Side-chain swaps in an antibody Fv against a creatinase N-terminal domain

The site posed a mixed chemical problem: acidic and basic side chains lay among hydrophobic ones, across helices, strands and loops, so a binder had to cover nonpolar surface without stranding charges. The target was a creatinase N-terminal domain-containing protein from a Dehalococcoidia bacterium.

Target sequence: MANRLERLRSQLAQSGLDAILISQGENRRYLSGFTGSAGFLLISHDRAILATDFRYVEQARAEAPDFEIVRMQGAPSEWFPTLVSDLDVQKLGFEG

Starting Fv: VH: EVQLVESGGGLVQPGGSLRLSCAASGFTFSESDIHWVRQAPGKGLEWVASINVYSGATSYADSVKGRFTISADTSKNTAYLQMNSLRAEDTAVYYCARPGDWIYLGELTYWGQGTLVTVSS VL: DIQMTQSPSSLSASVGDRVTITCRASQSTTNVAAWYQQKPGKAPKLLIYSTSRLQSGVPSRFSGSRSGTDFTLTISSLQPEDFATYYCQQAPGGASARLTFGQGTKVEIK

Predicted structure:
């Protein structure tokens, strides 16, 4: 898992991106080990965040120990800008 | 408004037992984490225990493992700390606390006002 | 468990002074810390979360930062209401629900 994050971070640097949003379940599991059906990864050069809902918080804690667990609550417009601001992200990439 | 109200503190002899309650309101209790943090007189903060109310998963500080049990009753919106085999060093104000609503789970945004437990002969 | 070593244990300062409090984590297993303010007879109050983010309603004179395993709380211009005890807390990355507090720093009026 850590090796996969380092390779992803090299790609971020090469692409001039500050962070990448990972929303596809297969990619989320590959990078984090999290097997739950809901959530995102938001990965920058020095942060790795797994956002999920209350059903998966404890599972995420167990399965993704290298990620900071964030609980999604309410509409994305209420929390996503704050999360992106926390990472000081100016250029955000997406999978695929 | 989020509120956490502790109760059940009092004077107890060494070796005795006491159950603390944390009555919660203003949020969805069944989806929350609840923590107990204590503070001995004139001393700093010490984390004691936590529960993920949804899953029932619990964690304990080494200083209380085997003696304290955290639990939650969603029908009453109340968390509990059952304290057994009490020692003088368990004397403290006991706070319940929870993380914030919407992003982070490692920081305690909401705190009760505490309940005093005194363990003395 | 991760230990947080907080310094200084106390300090005296005047209104208007710049105050700096440091916590060192015993391990580099997380990149985040929280800071709390506590006044006598009151519950702790969260000031800073995620190392550098101000909790709602906290004045902008408070700031947090990190260098390696060292976390810093700064008050840029101390006000009368800032005389209190401050605690750092390790907010471990990922799985752990276990929390660890620093020993506290009492900020007193000079």
């Amino acid at each position: 898992m850590a090796n996969r994050l380092e390779r992803l971070r090299s790609q971020l640097a090469q692409s001039g991106l500050d962070a990448i949003l990972i929303s596809q379940g297969e990619n989320r599991r590959y990078l984090s080990g999290f097997t739950g059906s809901a959530g995102f990864l938001l990965i920058s050069h020095d942060r790795a965040i797994l956002a999920t809902d209350f059903r998966y918080v404890e599972q995420a804690r167990a399965e993704a120990p290298d990620f900071e667990i964030v609980r999604m609550q309410g509409a994305p417009s209420e929390w996503f800008p704050t999360l992106v601001s926390d990472l000081d992200v100016q250029k955000l990439g997406f999978e695929g | 408004e989020v509120q956490l109200v502790e109760s059940g503190g009092g004077l107890v002899q060494p070796g005795g037992s006491l159950r603390l309650s944390c009555a919660a309101s203003g949020f969805t209790f069944s989806e929350s984490d609840i923590h107990w943090v204590r503070q001995a007189p004139g001393k700093g903060l010490e984390w004691v225990a936590s529960i993920n109310v949804y899953s029932g998963a619990t964690s304990y500080a080494d200083s209380v493992k085997g003696r304290f049990t955290i639990s939650a009753d969603t029908s009453k919106n109340t968390a509990y700390l059952q304290m057994n085999s009490l020692r003088a060093e368990d004397t403290a104000v006991y706070y319940c606390a929870r993380p914030g609503d919407w992003i982070y789970l490692g920081e305690l945004t909401y705190w009760g006002q505490g309940t005093l437990v005194t363990v003395s002969s | 468990d991760i230990q947080m070593t907080q310094s200084p244990s106390s300090l005296s300062a005047s209104v208007g002074d710049r105050v700096t409090i440091t916590c060192r984590a015993s391990q580099s297993t997380t990149n985040v810390a929280a800071w709390y303010q506590q006044k006598p007879g009151k519950a702790p109050k969260l000031l800073i979360y995620s190392t550098s983010r101000l909790q709602s309603g906290v004045p902008s004179r408070f700031s947090g930062s990190r260098s390696g395993t060292d976390f810093t709380l700064t008050i840029s211009s101390l006000q009368p209401e800032d005389f209190a005890t401050y605690y750092c807390q390790q907010a471990p990355g990922g799985a752990s629900a276990r929390l660890t507090f620093g020993q506290g720093t009492k900020v007193e009026i000079k």

All structures and binding changes were computed, with nothing measured at the bench. Numbering ran sequentially along each chain, following no antibody scheme. Each step modified the template, the best design up to that point.

1. Heavy-chain N52->D replaced an asparagine that grazed target V57 and E58. The mutant was predicted to bind less avidly than the template and was dropped. The aspartate sat close to target E58, suggesting repulsion between the carboxylates.

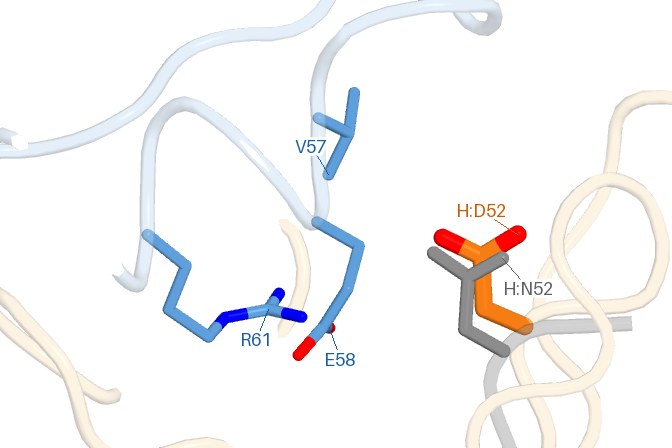
Heavy-chain N52->D with target V57, E58 and R61; the old side chain is gray, the new one orange and target residues blue. Throughout, dashed lines are the polar contacts of just the one model drawn; the text counts only contacts that most of the models share.

2. Heavy-chain E107->Y changed a CDR-H3 residue with no lasting target contact. The variant gave a predicted affinity gain and became the template. The tyrosine only brushed target E68, while light-chain R53 gained a salt bridge to target D88. Removing an acid near E68 may have helped.

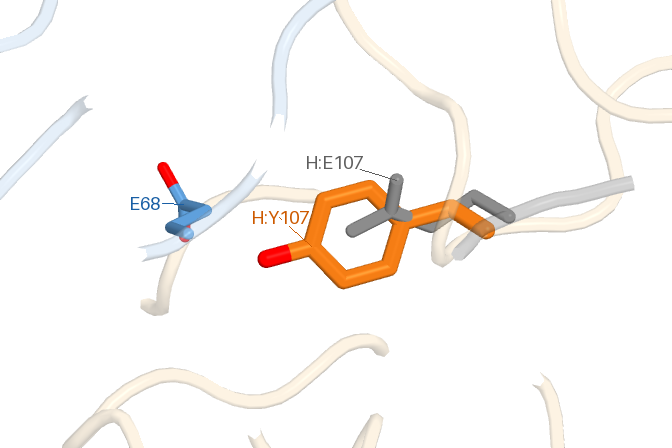
Heavy-chain E107->Y with target E68.

3. Heavy-chain D33->M replaced the salt-bridge partner of target R61. The swap greatly weakened predicted binding and was discarded. Methionine merely grazed target E58, and the missing charge pair was the likely cost.

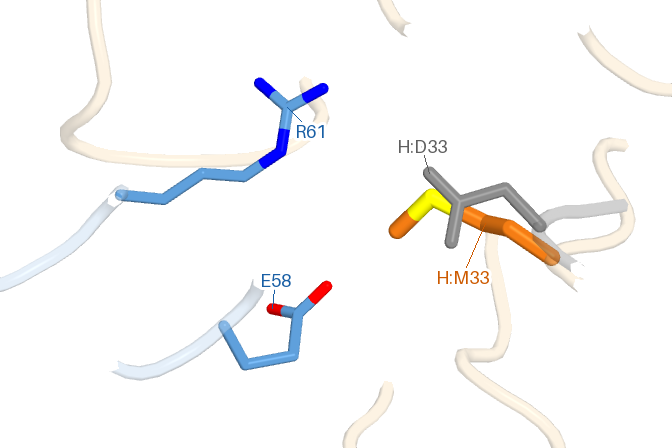
Heavy-chain D33->M with target E58 and R61.

4. Heavy-chain I103->G removed a side chain in glancing contact with target I69, V70, R71, T82 and D86. The mutant was expected to bind more avidly and became the template. Glycine made a backbone-to-backbone hydrogen bond with target R71, present in the starting design but since lost. Having no side chain probably let the loop settle against the strand.

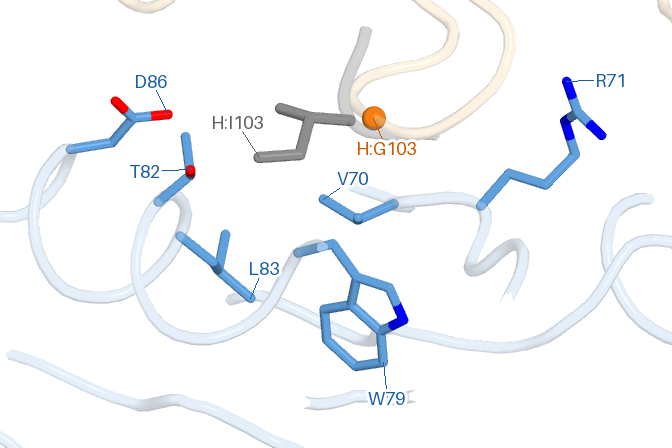
Heavy-chain I103->G with target V70, R71, T82 and D86.

5. This step combined heavy-chain Y107->G + light-chain R53->L + light-chain G93->L. The tyrosine by now hydrogen-bonded to target E68, the arginine engaged target D86 and D88, and the glycine skimmed target P65 and F67. The variant showed a large predicted affinity loss and was dropped. Both leucines found packing, but the E68 bond, the D88 salt bridge and backbone bonds to target R71 disappeared. Nonpolar contact apparently could not replace these, though no swap was isolated.

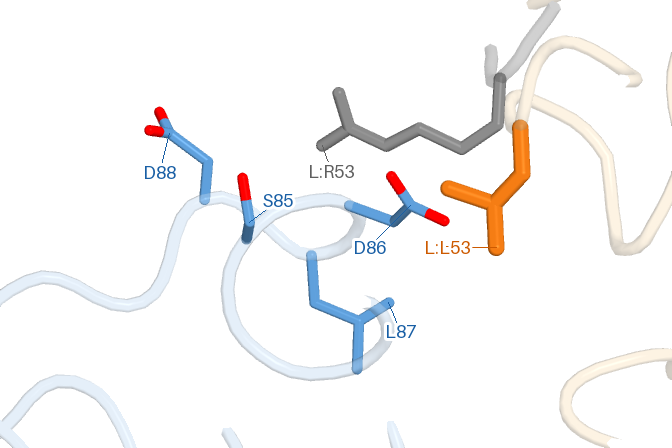
Light-chain R53->L with target S85, D86, L87 and D88.

6. Heavy-chain G103->R changed the glycine bonded to the backbone of target R71. The swap weakened modelled binding, so glycine stayed. Arginine lost that bond and lay loosely along target I69, V70 and R71, again suggesting that a side chain hindered the backbone's approach.

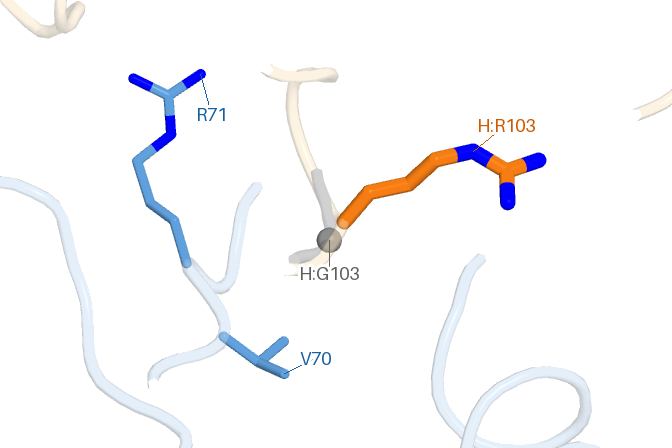
Heavy-chain G103->R with target V70 and R71.

7. Heavy-chain L105->P replaced a leucine that rested against target V57, I69 and R71 and shared a backbone hydrogen bond with I69. The mutant was predicted to bind less avidly and was set aside. Proline kept only faint contact with V57 and I69; its shorter reach and lack of an amide hydrogen were plausible causes.

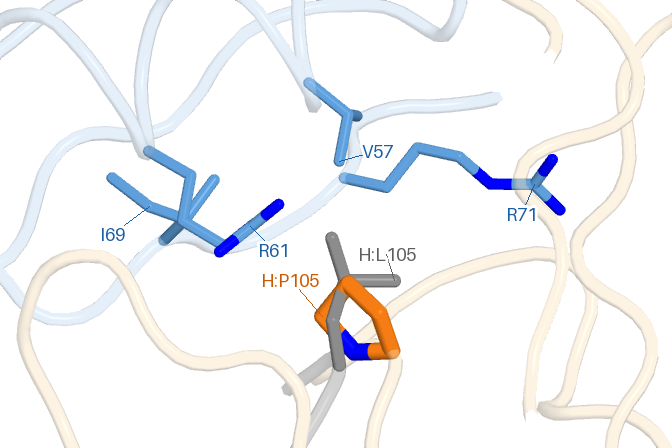
Heavy-chain L105->P with target V57, R61, I69 and R71.

8. Next came heavy-chain S55->A + heavy-chain L105->M + light-chain R53->K. The serine brushed target E58, the leucine lay against target V57, I69 and R71, and the arginine engaged target D86 and D88. The variant gave a predicted affinity gain, and all three swaps entered the template. Alanine packed against E58, methionine preserved the leucine's contacts, and lysine kept the D88 salt bridge. Heavy-chain E31 also gained a salt bridge to target R71. A closer fit may have helped, but no single swap could be credited.

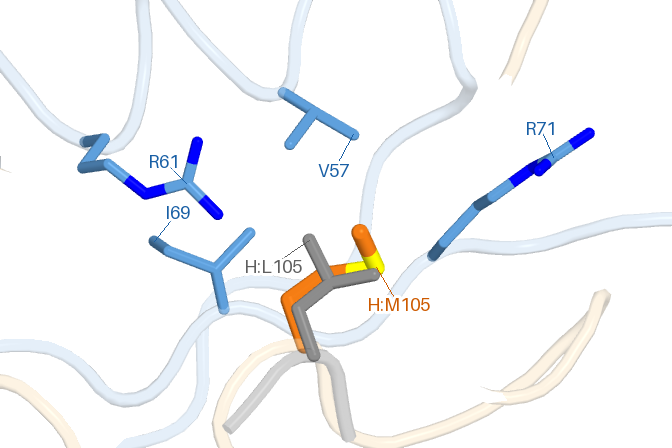
Heavy-chain L105->M with target V57, R61, I69 and R71.

9. Light-chain T29->I altered a CDR-L1 residue lacking any persistent target contact. The swap left predicted binding essentially unchanged and was not kept. Isoleucine likewise found no partner, presumably because the position lay outside the interface.

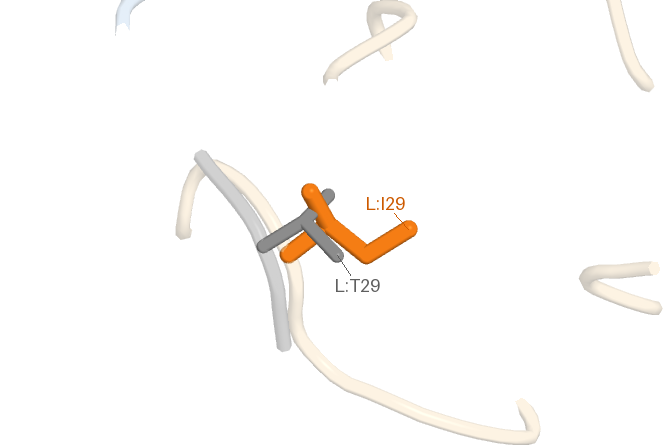
Light-chain T29->I, with no target residue near enough to draw.

10. Heavy-chain N52->V replaced an asparagine now packed against target E58. The mutant was expected to bind less avidly and was dropped. Valine only skimmed target E58 and R61, and heavy-chain E31 lost its salt bridge. With step 1, this suggested a preference for a polar but uncharged side chain.

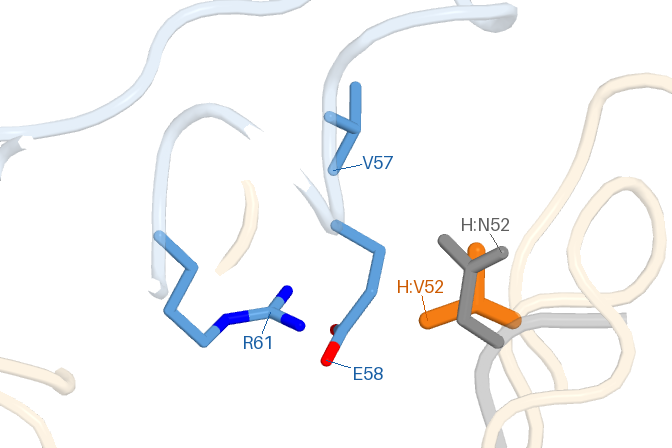
Heavy-chain N52->V with target V57, E58 and R61.

11. Heavy-chain Y54->K + light-chain Y49->G + light-chain S96->P changed residues that touched, respectively, target F54 and R55, target D86 and, faintly, target R61. The variant showed a large predicted affinity loss and was discarded. Lysine kept only the F54 contact, while glycine and proline held none. Lost aromatic packing, or a positive charge near target R55, could have contributed.

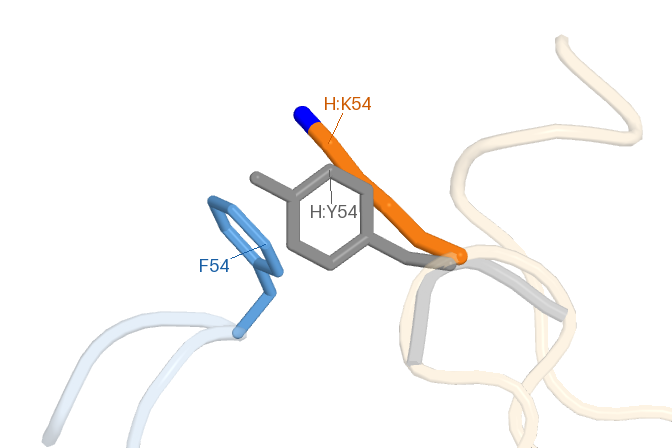
Heavy-chain Y54->K with target F54, the old binder overlaid on the new pose.

12. Light-chain V32->Q exchanged a valine that leaned on target R47. The swap left modelled binding about the same, and valine stayed. Glutamine also packed there, which seemed sufficient even though light-chain N31 and R66 lost their bonds to target D46.

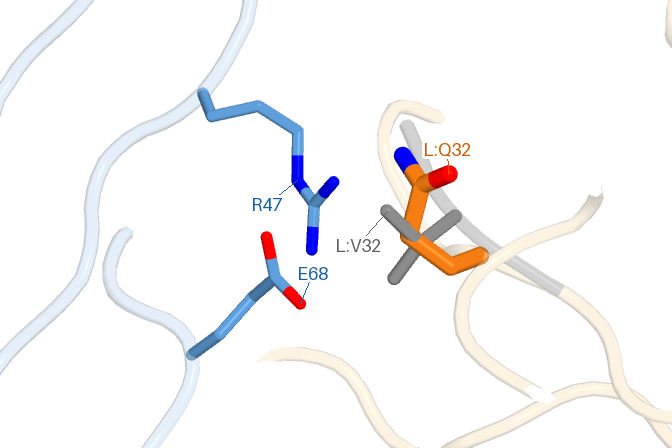
Light-chain V32->Q with target R47 and E68.

13. The light-chain swaps T30->H + S50->Y + A97->Q came together. Threonine had grazed target D46 and E68, serine had hydrogen-bonded to target R47, and alanine had rested on target R61. The mutant was predicted to bind less avidly and was dropped. Histidine made no stable contact, tyrosine kept the R47 bond and added packing, and glutamine bonded to target E58. Contacts with target D46, R47 and D86 lapsed elsewhere, but this mixed picture did not clearly explain the result.

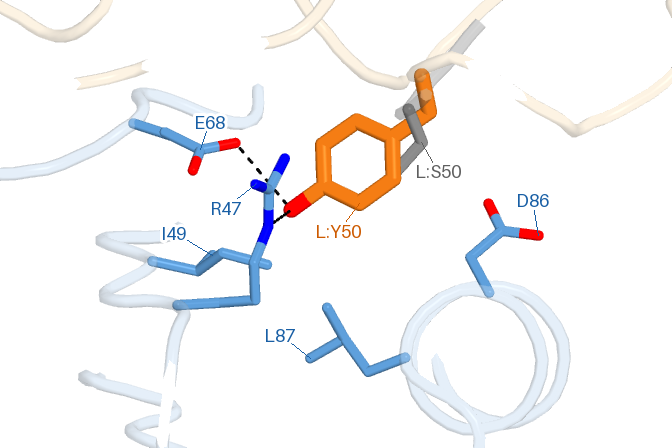
Light-chain S50->Y with target R47, I49, E68, D86 and L87.

14. The heavy-chain swaps Y54->E + G103->W + M105->L replaced the tyrosine on target F54 and R55, the glycine bonded to target R71, and the methionine bonded to target I69. The variant showed a large predicted affinity loss and was not kept. Tryptophan reached target T82, but both backbone bonds and the R55 contact were gone. Leucine had served in earlier templates, making the other two swaps likelier, though unproven, causes.

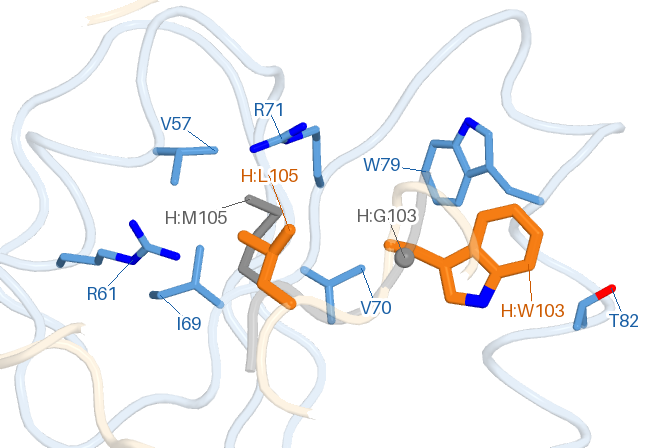
Heavy-chain M105->L + G103->W with target V57, I69, R71, W79 and T82.

15. Heavy-chain Y54->F removed the hydroxyl from the ring lying against target F54 and R55. The swap left predicted binding roughly unchanged, and tyrosine stayed. Phenylalanine kept both contacts, implying that the ring mattered more than its hydroxyl.

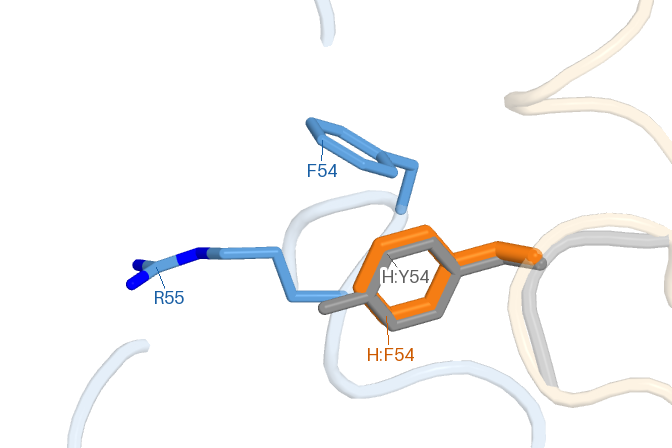
Heavy-chain Y54->F with target F54 and R55.

16. The heavy-chain swaps E31->V + N52->I + G103->N replaced the glutamate engaging target F54 and R71, the asparagine on target E58, and the glycine bonded to R71. The mutant was expected to bind far less avidly and was discarded. Packing against F54 and E58 survived, but the bonds from the glutamate and glycine to R71 did not. Their loss probably outweighed a new salt bridge between heavy-chain D33 and that arginine.

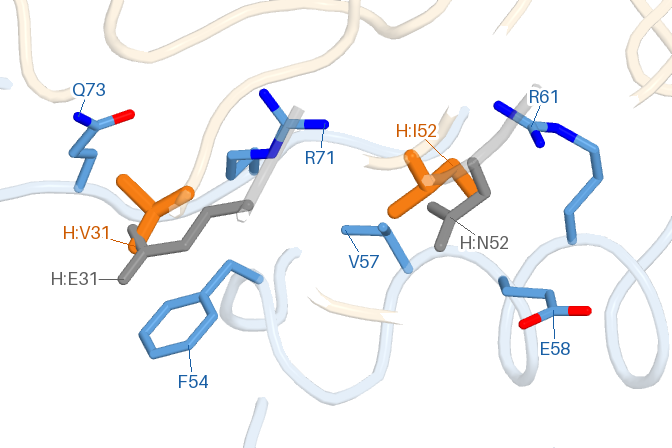
Heavy-chain E31->V + N52->I with target F54, E58, R61 and R71.

17. Heavy-chain A57->T + light-chain G94->I + light-chain A95->S changed an alanine against target E58, a glycine bonded to the backbone of target P65, and an alanine brushing target R61, A62 and P65. The variant showed a predicted affinity loss and was dropped. Threonine and serine retained the old contacts, whereas isoleucine lost the backbone bond, perhaps because the loop needed glycine's flexibility.

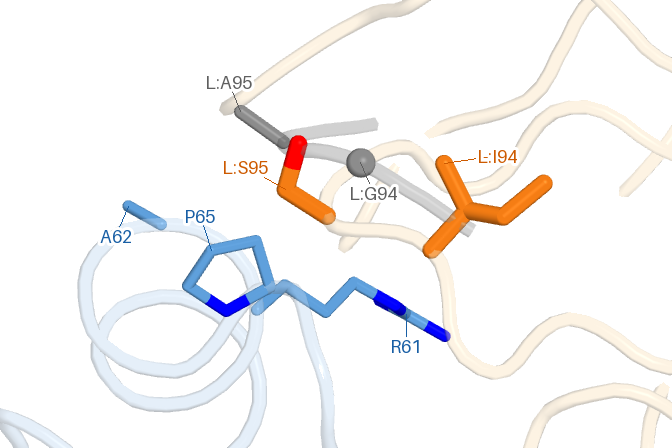
Light-chain G94->I + A95->S with target R61, A62 and P65.

The best design was the template from step 8, carrying heavy-chain S55->A + I103->G + L105->M + E107->Y and light-chain R53->K. It was predicted to bind far better than the start, with a confidently modelled interface.

Final Fv: VH: EVQLVESGGGLVQPGGSLRLSCAASGFTFSESDIHWVRQAPGKGLEWVASINVYAGATSYADSVKGRFTISADTSKNTAYLQMNSLRAEDTAVYYCARPGDWGYMGYLTYWGQGTLVTVSS VL: DIQMTQSPSSLSASVGDRVTITCRASQSTTNVAAWYQQKPGKAPKLLIYSTSKLQSGVPSRFSGSRSGTDFTLTISSLQPEDFATYYCQQAPGGASARLTFGQGTKVEIK

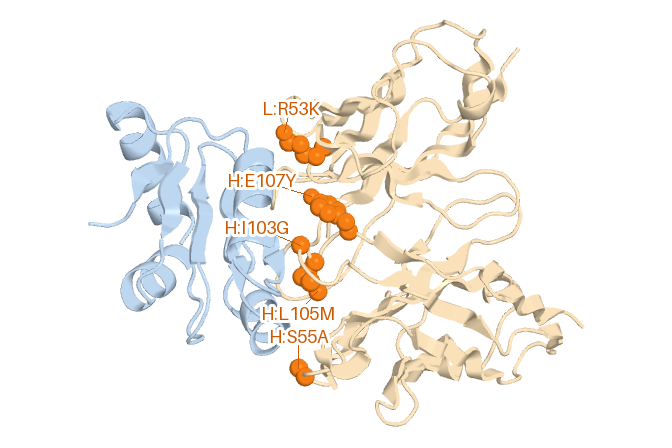
The final complex, with the target pale blue, the binder pale orange and side chains differing from the start as orange spheres.

The predictions favored a CDR-H3 whose backbone paired with the target strand from I69 to R71. That meant glycine at heavy-chain 103 and a flexible hydrophobic residue, methionine or leucine, at heavy-chain 105. Alongside them, heavy-chain W102 covered target W79 and T82, while heavy-chain Y104 and Y107 hydrogen-bonded to target D86 and E68, respectively.

They also favored complementary charges: heavy-chain D33 against target R61 most clearly, and, on evidence from combined swaps, heavy-chain E31 against target R71 and a base at light-chain 53 against target D88. Target F54 and R55 accepted tyrosine or phenylalanine at heavy-chain 54, and target E58 suited compact, neutral neighbours in heavy-chain N52, A55 and A57. The changes to avoid, by these predictions, were an acid or valine at heavy-chain 52, bulk at heavy-chain 103, proline at heavy-chain 105, and extra packing bought at the expense of salt bridges or backbone hydrogen bonds.